The target is a nuclear transport factor 2 family protein from Phyllobacteriaceae.

Target sequence: MPPLTKMPTPFIWVAAALLTNAAVLPMTGPAAANGDLPAPVQTWYGALGAVDRSALEDVLADDARIDLRDLGIVQTRDEFLDSLDAWAEANKNAEILTRPGKATGNNAIAVEVCYRFPSNEVLFEETFELTGEKITRSVQQQLSENCEGF

Starting minibinder sequence: MKKRVRLEPKNDDLIIRVYNDGSVVFEVSEDKKEEYKEYVKEVKEEAEKFLEKRLKKSGGKVTDSMLAQISQLIATLAKDNGVSNAYFSEKEEE

Structure prediction before any mutation:
Amino acid sequence: MPPLTKMPTPFIWVAAALLTNAAVLPMTGPAAANGDLPAPVQTWYGALGAVDRSALEDVLADDARIDLRDLGIVQTRDEFLDSLDAWAEANKNAEILTRPGKATGNNAIAVEVCYRFPSNEVLFEETFELTGEKITRSVQQQLSENCEGF
Amino acid sequence: MKKRVRLEPKNDDLIIRVYNDGSVVFEVSEDKKEEYKEYVKEVKEEAEKFLEKRLKKSGGKVTDSMLAQISQLIATLAKDNGVSNAYFSEKEEE
Repeated sequence: MPPLTKMPTPFIWVAAALLTNAAVLPMTGPAAANGDLPAPVQTWYGALGAVDRSALEDVLADDARIDLRDLGIVQTRDEFLDSLDAWAEANKNAEILTRPGKATGNNAIAVEVCYRFPSNEVLFEETFELTGEKITRSVQQQLSENCEGF
Repeated sequence: MKKRVRLEPKNDDLIIRVYNDGSVVFEVSEDKKEEYKEYVKEVKEEAEKFLEKRLKKSGGKVTDSMLAQISQLIATLAKDNGVSNAYFSEKEEE
């Protein structure tokens, strides 16, 4: 359930634009989020990791549909945003890792996404359709029960 | 040990527990049972359907990823019918 107050300022993830290693920090942050994917998709994963509702609102088209194939449901934009607190609680101990997915041949952007929990992991394929700088459709489907290669 | 799934509620009128064997149990405040009756029925049916499909692959146990997916299902089904949320949590039992 979203709070009924809407924050107007999107939190802009600058991970792609701000690759600062000014100290003895690791050489790279989340590499897949920084340059392998279109900006809306990078924003999506950055905003999910930060649980940034405003950024998620801004990157989703008003008529966006989030198709969760494994669950047999399709969320509207508002249903996704209303479910965000539950998503965050359920995934608070998960590490979310991304890499480019296989080409789809239909101009959709494919990402392979590992959700690594303390007790298990799951590998999803998530595909995105974009219009301008907005996500209009995503499809999530489990590929396997392990994240080999991550 | 048993785990429960509790979506972020506006209040504590409904607690949904998902156990390691895939059973789903609802604890509803006495004065709210009729209000939540249809939501509870729908969530139970859909969560158990999802779990039946997945428990064979997990060796009969509910995993962390399955709980996260069920949480998203529960939250998505929570509409304007007087139920806006439940919350996911884990508890240990003796």

All structures and binding effects described here are computed predictions rather than experimental measurements.

## Mutant 1: L73V

L73V is predicted to weaken binding relative to the starting design, which remains the reference, meaning the best design so far. In the binder's second helix, Leu73 rests against target Leu71 and Ile73. Valine reaches only Leu71 and the pose shifts, suggesting that it is too short to cover this hydrophobic patch.

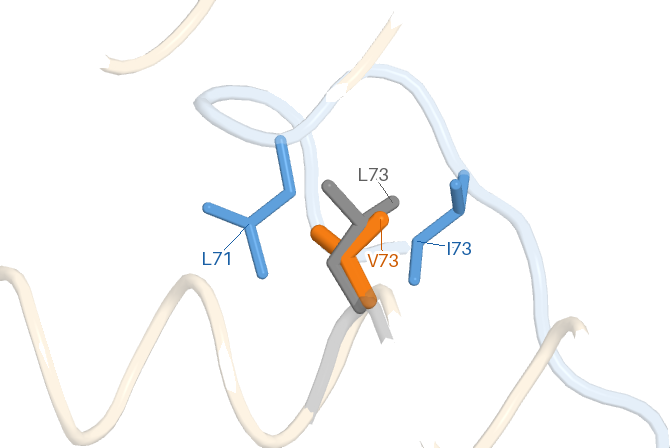
L73V beside target Leu71 and Ile73, with the old side chain gray, the new one orange and target residues blue. Each close-up shows one of several predicted models, with close polar atoms joined by dashes; some don't hold up in repeat predictions, and the text doesn't count them.

## Mutant 2: A68W

With A68W, predicted affinity decreases. Binder Ala68, also in helix 2, fits against target Ala90 and Phe117. Tryptophan trades Ala90 for target Trp87 and Tyr115, but the binder moves and its Arg54 loses a salt bridge to target Asp70. The large ring probably disturbs the surrounding fit. The edit is dropped.

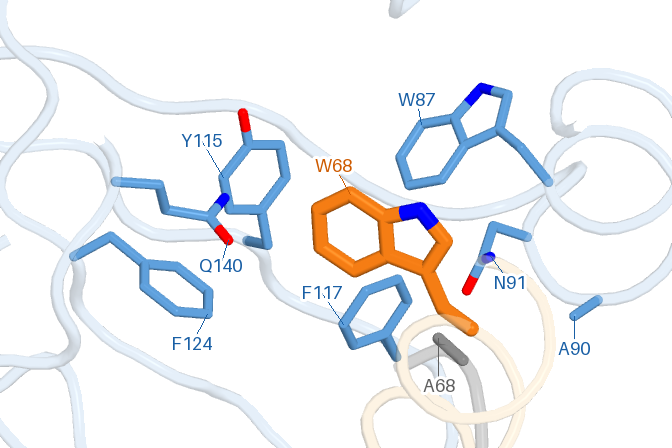
A68W with nearby target residues, including Trp87, Ala90, Tyr115 and Phe117.

## Mutant 3: R54F

R54F is expected to hurt and is not kept. From helix 1, binder Arg54 forms a salt bridge with target Asp70 and a hydrogen bond with Gln142. Phenylalanine can make neither and instead touches target Leu71 in a shifted pose, apparently a poor exchange.

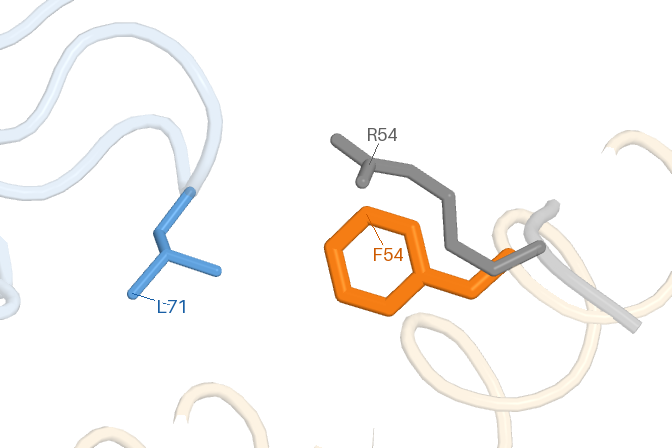
R54F near target Leu71, with the old binder overlaid on the new pose.

## Mutant 4: Q69K

Q69K is predicted to strengthen binding. Binder Gln69, in helix 2, lies against target Phe124. Lysine instead runs along target Asp70 and Leu71, forming a salt bridge with Asp70 and a hydrogen bond with Gln140. Its long, positively charged side chain plausibly suits this site, although binder Arg54 gives up its own bridge to Asp70 as the pose adjusts. This mutant becomes the reference.

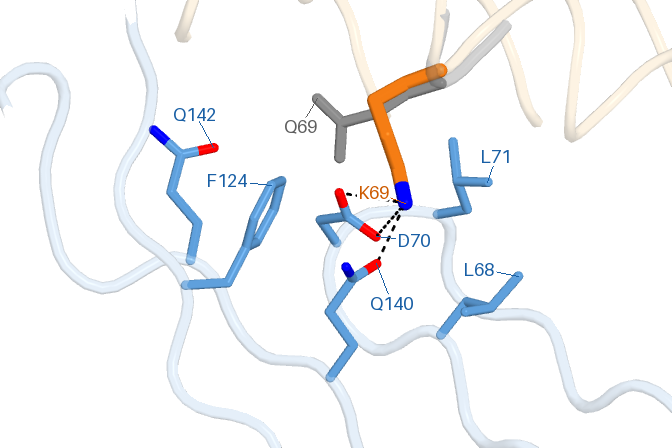
Q69K with target residues including Asp70, Leu71, Phe124 and Gln140.

## Mutant 5: L51G+R54M+K57N

Predicted affinity decreases sharply with L51G+R54M+K57N, all in helix 1. Binder Met54 loses the hydrogen bond to target Gln142, and Asn57 only grazes target Glu145, which Lys57 lay against. Position 51 has no steady target contact either way, but glycine may destabilize the helix. The effects cannot be separated, and the reference stands.

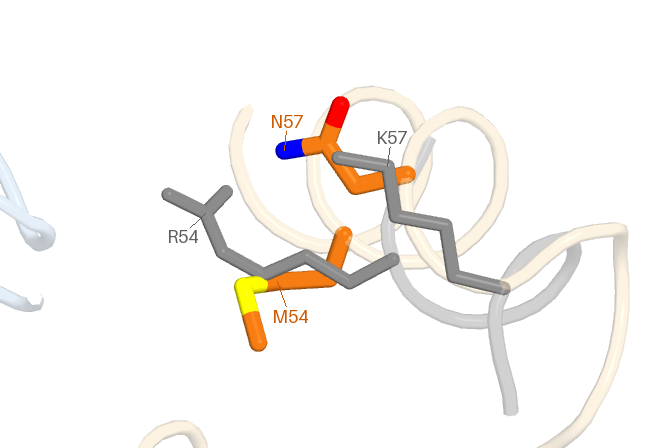
R54M and K57N, with the old binder overlaid on the new pose and no target residue close enough to draw.

## Mutant 6: L51F+Q72N

L51F+Q72N is predicted to weaken binding and is discarded. Binder Gln72, in helix 2, contacts target Leu68 and Leu71, whereas the shorter asparagine hydrogen-bonds to target Gln75 in a different pose. Losing the leucine contacts may matter, though binder Phe51 could contribute without touching the target.

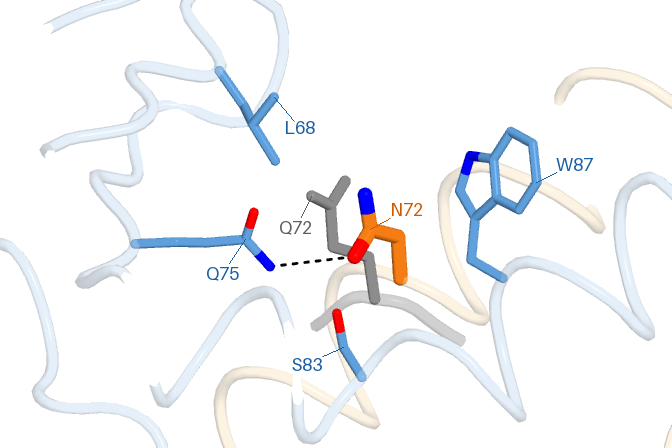
Q72N with target Leu68, Gln75, Ser83 and Trp87, the old binder overlaid on the new pose.

## Mutant 7: E90Y

E90Y leaves predicted affinity essentially unchanged, so the reference stays. Neither side chain at this position in binder strand 4 contacts the target steadily. The pose shifts, pairing binder Lys79 with target Asp82 while bringing binder Asp80 near the like-charged target Glu79, changes that may offset each other.

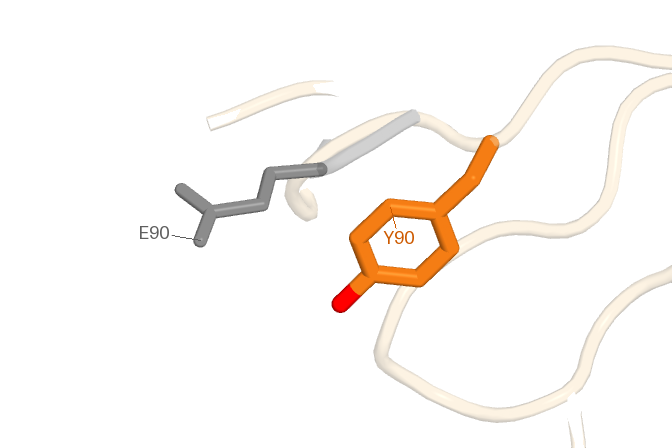
E90Y, with the old binder overlaid on the new pose and no target residue within drawing range.

## Mutant 8: V28Y+D80E

V28Y+D80E is expected to help and becomes the reference. Binder position 28, in strand 3, stays off the interface. In helix 2, Asp80 sits near target Asp82, while Glu80 leans against target Glu79, still an acid beside an acid. As the pose shifts, binder Lys79 meets target Glu79 and forms a salt bridge with Asp82. That bridge also appears in mutant 7 without a gain, so the contacts do not fully explain the result.

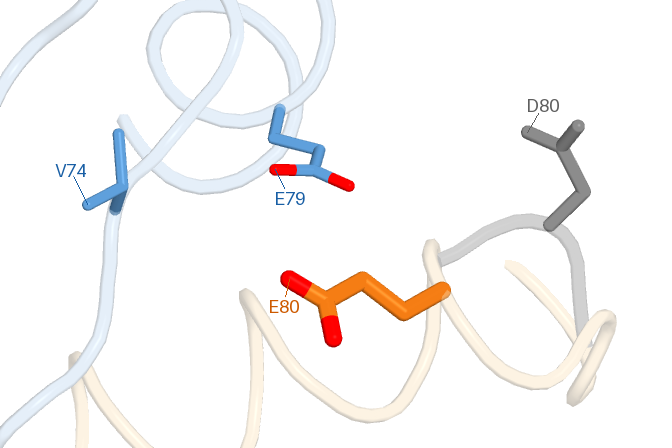
D80E with target Val74 and Glu79, the old binder overlaid on the new pose.

## Mutant 9: F50Y+L73I+E80D

For F50Y+L73I+E80D, predicted affinity decreases. In binder helix 1, Tyr50 keeps Phe50's contact with target Leu71 but loses Asp70. Binder Ile73 retains both of leucine's partners, while Asp80 withdraws from target Glu79. Binder Thr76 also loses target Ile73. Looser packing may be responsible, but no single edit can be blamed. None is kept.

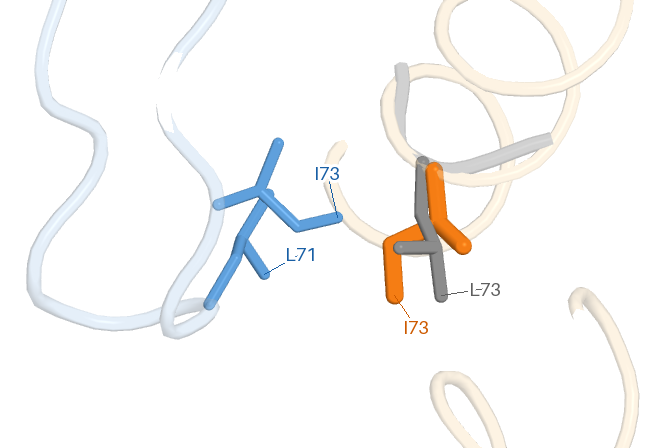
L73I beside target Leu71 and Ile73.

## Mutant 10: K69Y+L73I

K69Y+L73I is predicted to weaken binding and is set aside. Binder Tyr69 hydrogen-bonds to target Asp70 and Gln142 and reaches Phe124, but gives up lysine's salt bridge and its bond to Gln140. Binder Ile73 again keeps leucine's partners. Binder Phe50 loses target Asp70 and binder Ala68 loses target Ala90, hinting that the new side chains unsettle the wider interface.

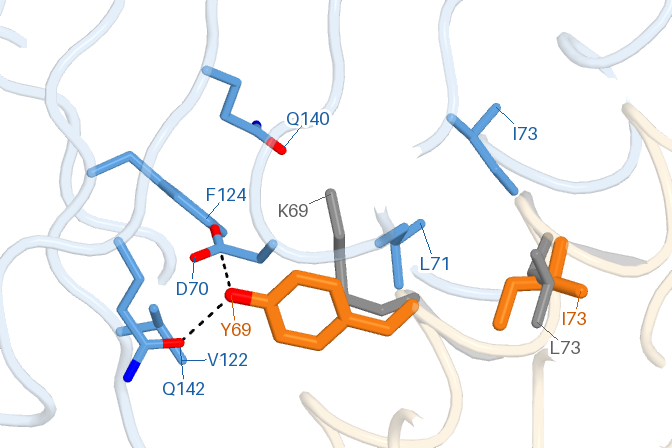
K69Y and L73I with target residues including Asp70, Leu71, Ile73, Phe124 and Gln142.

## Mutant 11: P9A+S23T+E90Y

Predicted affinity increases with P9A+S23T+E90Y, and all three edits enter the reference. Binder positions 9 and 23, in strands 1 and 3, make no steady target contact. Tyr90 now lies against target Glu89 and Ala90, plausibly extending the interface with its broad ring. E90Y alone was neutral on the earlier reference, so any benefit from it appears to depend on the other edits present.

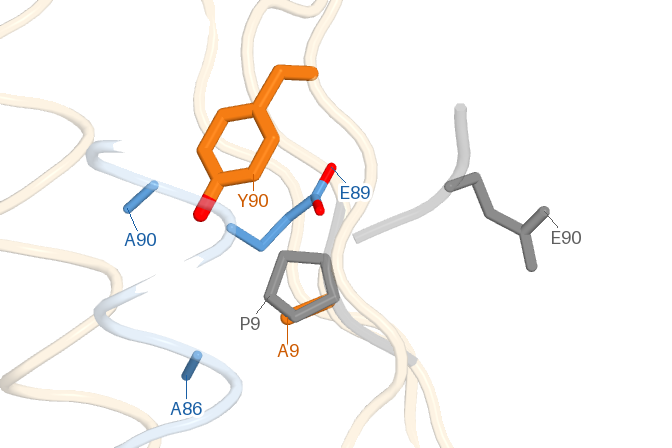
E90Y and P9A with target Ala86, Glu89 and Ala90, the old binder overlaid on the new pose.

## Mutant 12: Q72A+T76E+E80N

Q72A+T76E+E80N, all in helix 2, is expected to hurt badly. Binder Ala72 loses target Leu68, and Asn80 hardly reaches target Glu79. Binder Glu76 keeps threonine's hydrogen bond to target Gln75 but puts a negative charge near Glu79. Binder Leu73 also loses both hydrophobic partners. Repulsion and lost packing probably combine, and the mutant is dropped.

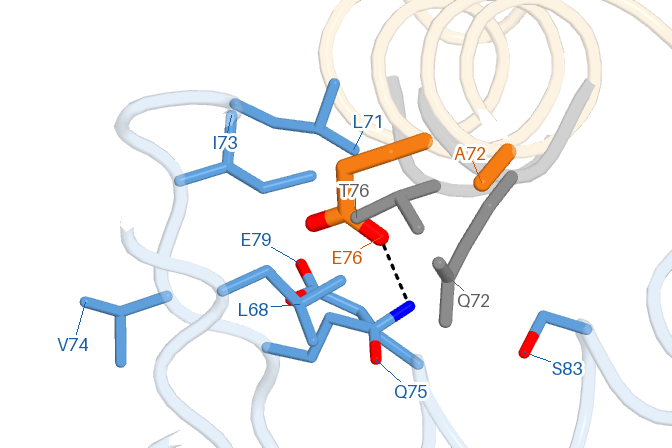
T76E and Q72A with target residues including Leu68, Leu71, Gln75 and Glu79.

## Mutant 13: K69Q+A78G

K69Q+A78G has little effect on predicted affinity and is not adopted. Binder Gln69 contacts target Leu71 and Phe124 in place of lysine's polar interactions, while position 78 in helix 2 remains off the interface. Binder Arg54 resumes the salt bridge to target Asp70, and binder Gln72 gains hydrogen bonds to target Gln75 and the Ser83 backbone. These may compensate, so Lys69 does not appear indispensable.

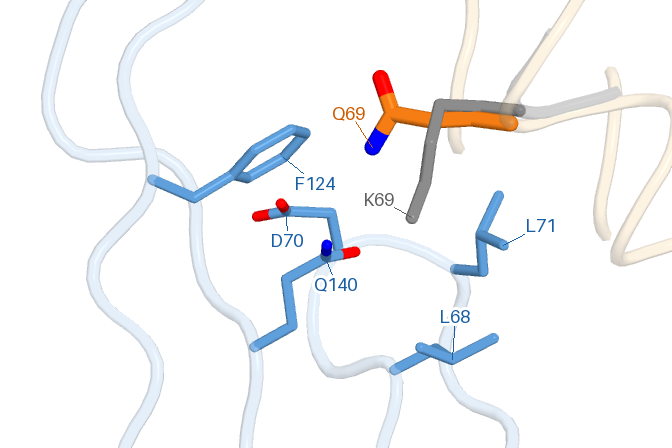
K69Q with target Leu68, Asp70, Leu71, Phe124 and Gln140.

## Mutant 14: F50L+K57Y+S65K

F50L+K57Y+S65K is predicted to weaken binding greatly and is discarded. The mutant cannot be placed reliably on the target, so its contacts are unknown. In the reference, binder Phe50 covers target Asp70 and Leu71, and binder Lys57 meets target Glu145. Binder Ser65, in helix 2, nestles against target Phe117 and Val122 and hydrogen-bonds to Asn120. Lysine may be too large there, but the other edits could share the blame.

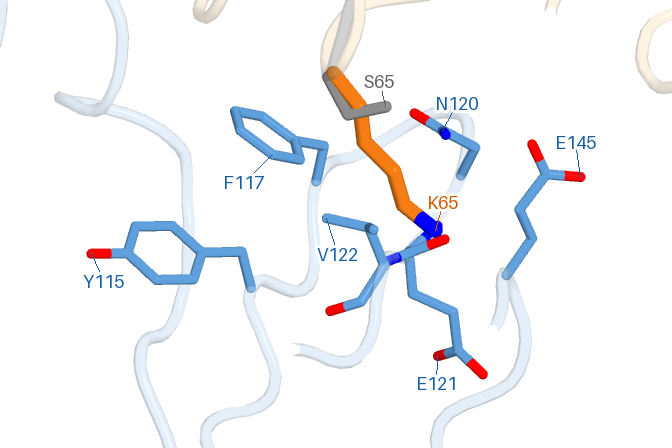
S65K overlaid on the earlier design's pose, with target residues including Phe117, Asn120 and Val122.

## Mutant 15: K69Y+L73W+E80R

With K69Y+L73W+E80R, predicted affinity decreases, and the reference holds. Binder Tyr69 repeats its contacts from mutant 10. Trp73 keeps leucine's partners and hydrogen-bonds to the target Leu71 backbone, while binder Arg80 forms a salt bridge with target Glu79 and a hydrogen bond with the Val74 backbone. Yet binder Phe50, Ala68 and Gln72 lose target Asp70, Ala90 and Leu68, respectively. The bulkier side chains may cost more in fit than their new bonds return.

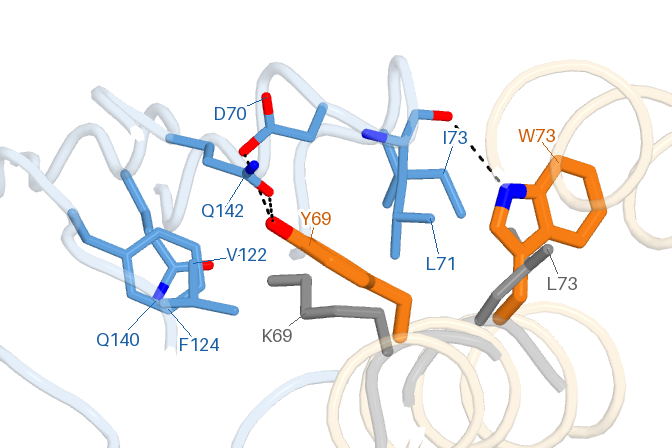
K69Y and L73W with target residues including Asp70, Leu71, Ile73, Phe124 and Gln142.

## The final design and what the target favors

The best design is mutant 11, carrying P9A+S23T+V28Y+Q69K+D80E+E90Y. Its predicted binding is much stronger than that of the starting design, and its interface is modelled with confidence.

Final sequence: MKKRVRLEAKNDDLIIRVYNDGTVVFEYSEDKKEEYKEYVKEVKEEAEKFLEKRLKKSGGKVTDSMLAKISQLIATLAKENGVSNAYFSYKEEE

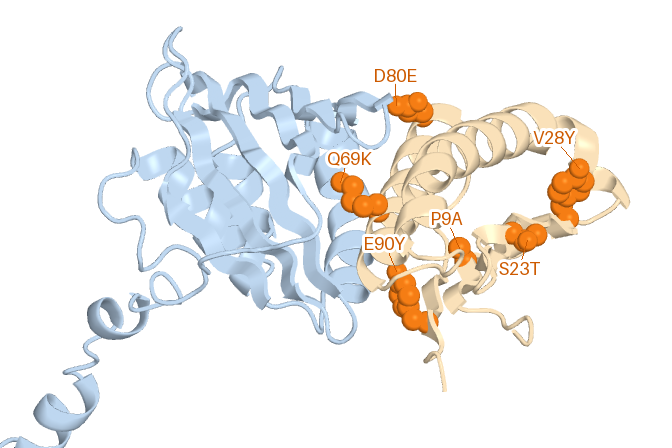
The final complex, with the target pale blue, the binder pale orange and side chains that differ from the start shown as orange spheres.

The predictions favor a closely fitted helix 2. That means a small residue at binder position 68 against target Ala90 and Phe117, and leucine at 73 over target Leu71 and Ile73. With less direct evidence, they favor binder Gln72 reaching target Leu68 and an uncharged Thr76 bonding to target Gln75. Binder Thr63, Asp64 and Ser65 supply hydrogen bonds to the target's Ser119 and Asn120, though none was edited alone.

Around target Asp70, the predictions favor a positive partner, preferably binder Lys69, with Arg54 retained for target Gln142 and Phe50 covering target Leu71. At the edges, binder Lys57 meets target Glu145, Lys79 pairs with target Asp82, and Phe88 and Tyr90 cover target Ala86, Glu89 and Ala90. The best charge at binder position 80 remains unresolved.

The predictions argue against bulk at binder position 68, a shorter side chain at 73 and a nonpolar one at 54. More tentatively, since these edits came only in combinations, they disfavor lysine at 65, tyrosine at 69 and an acid at 76. New contacts are not expected to help when they displace the existing fit.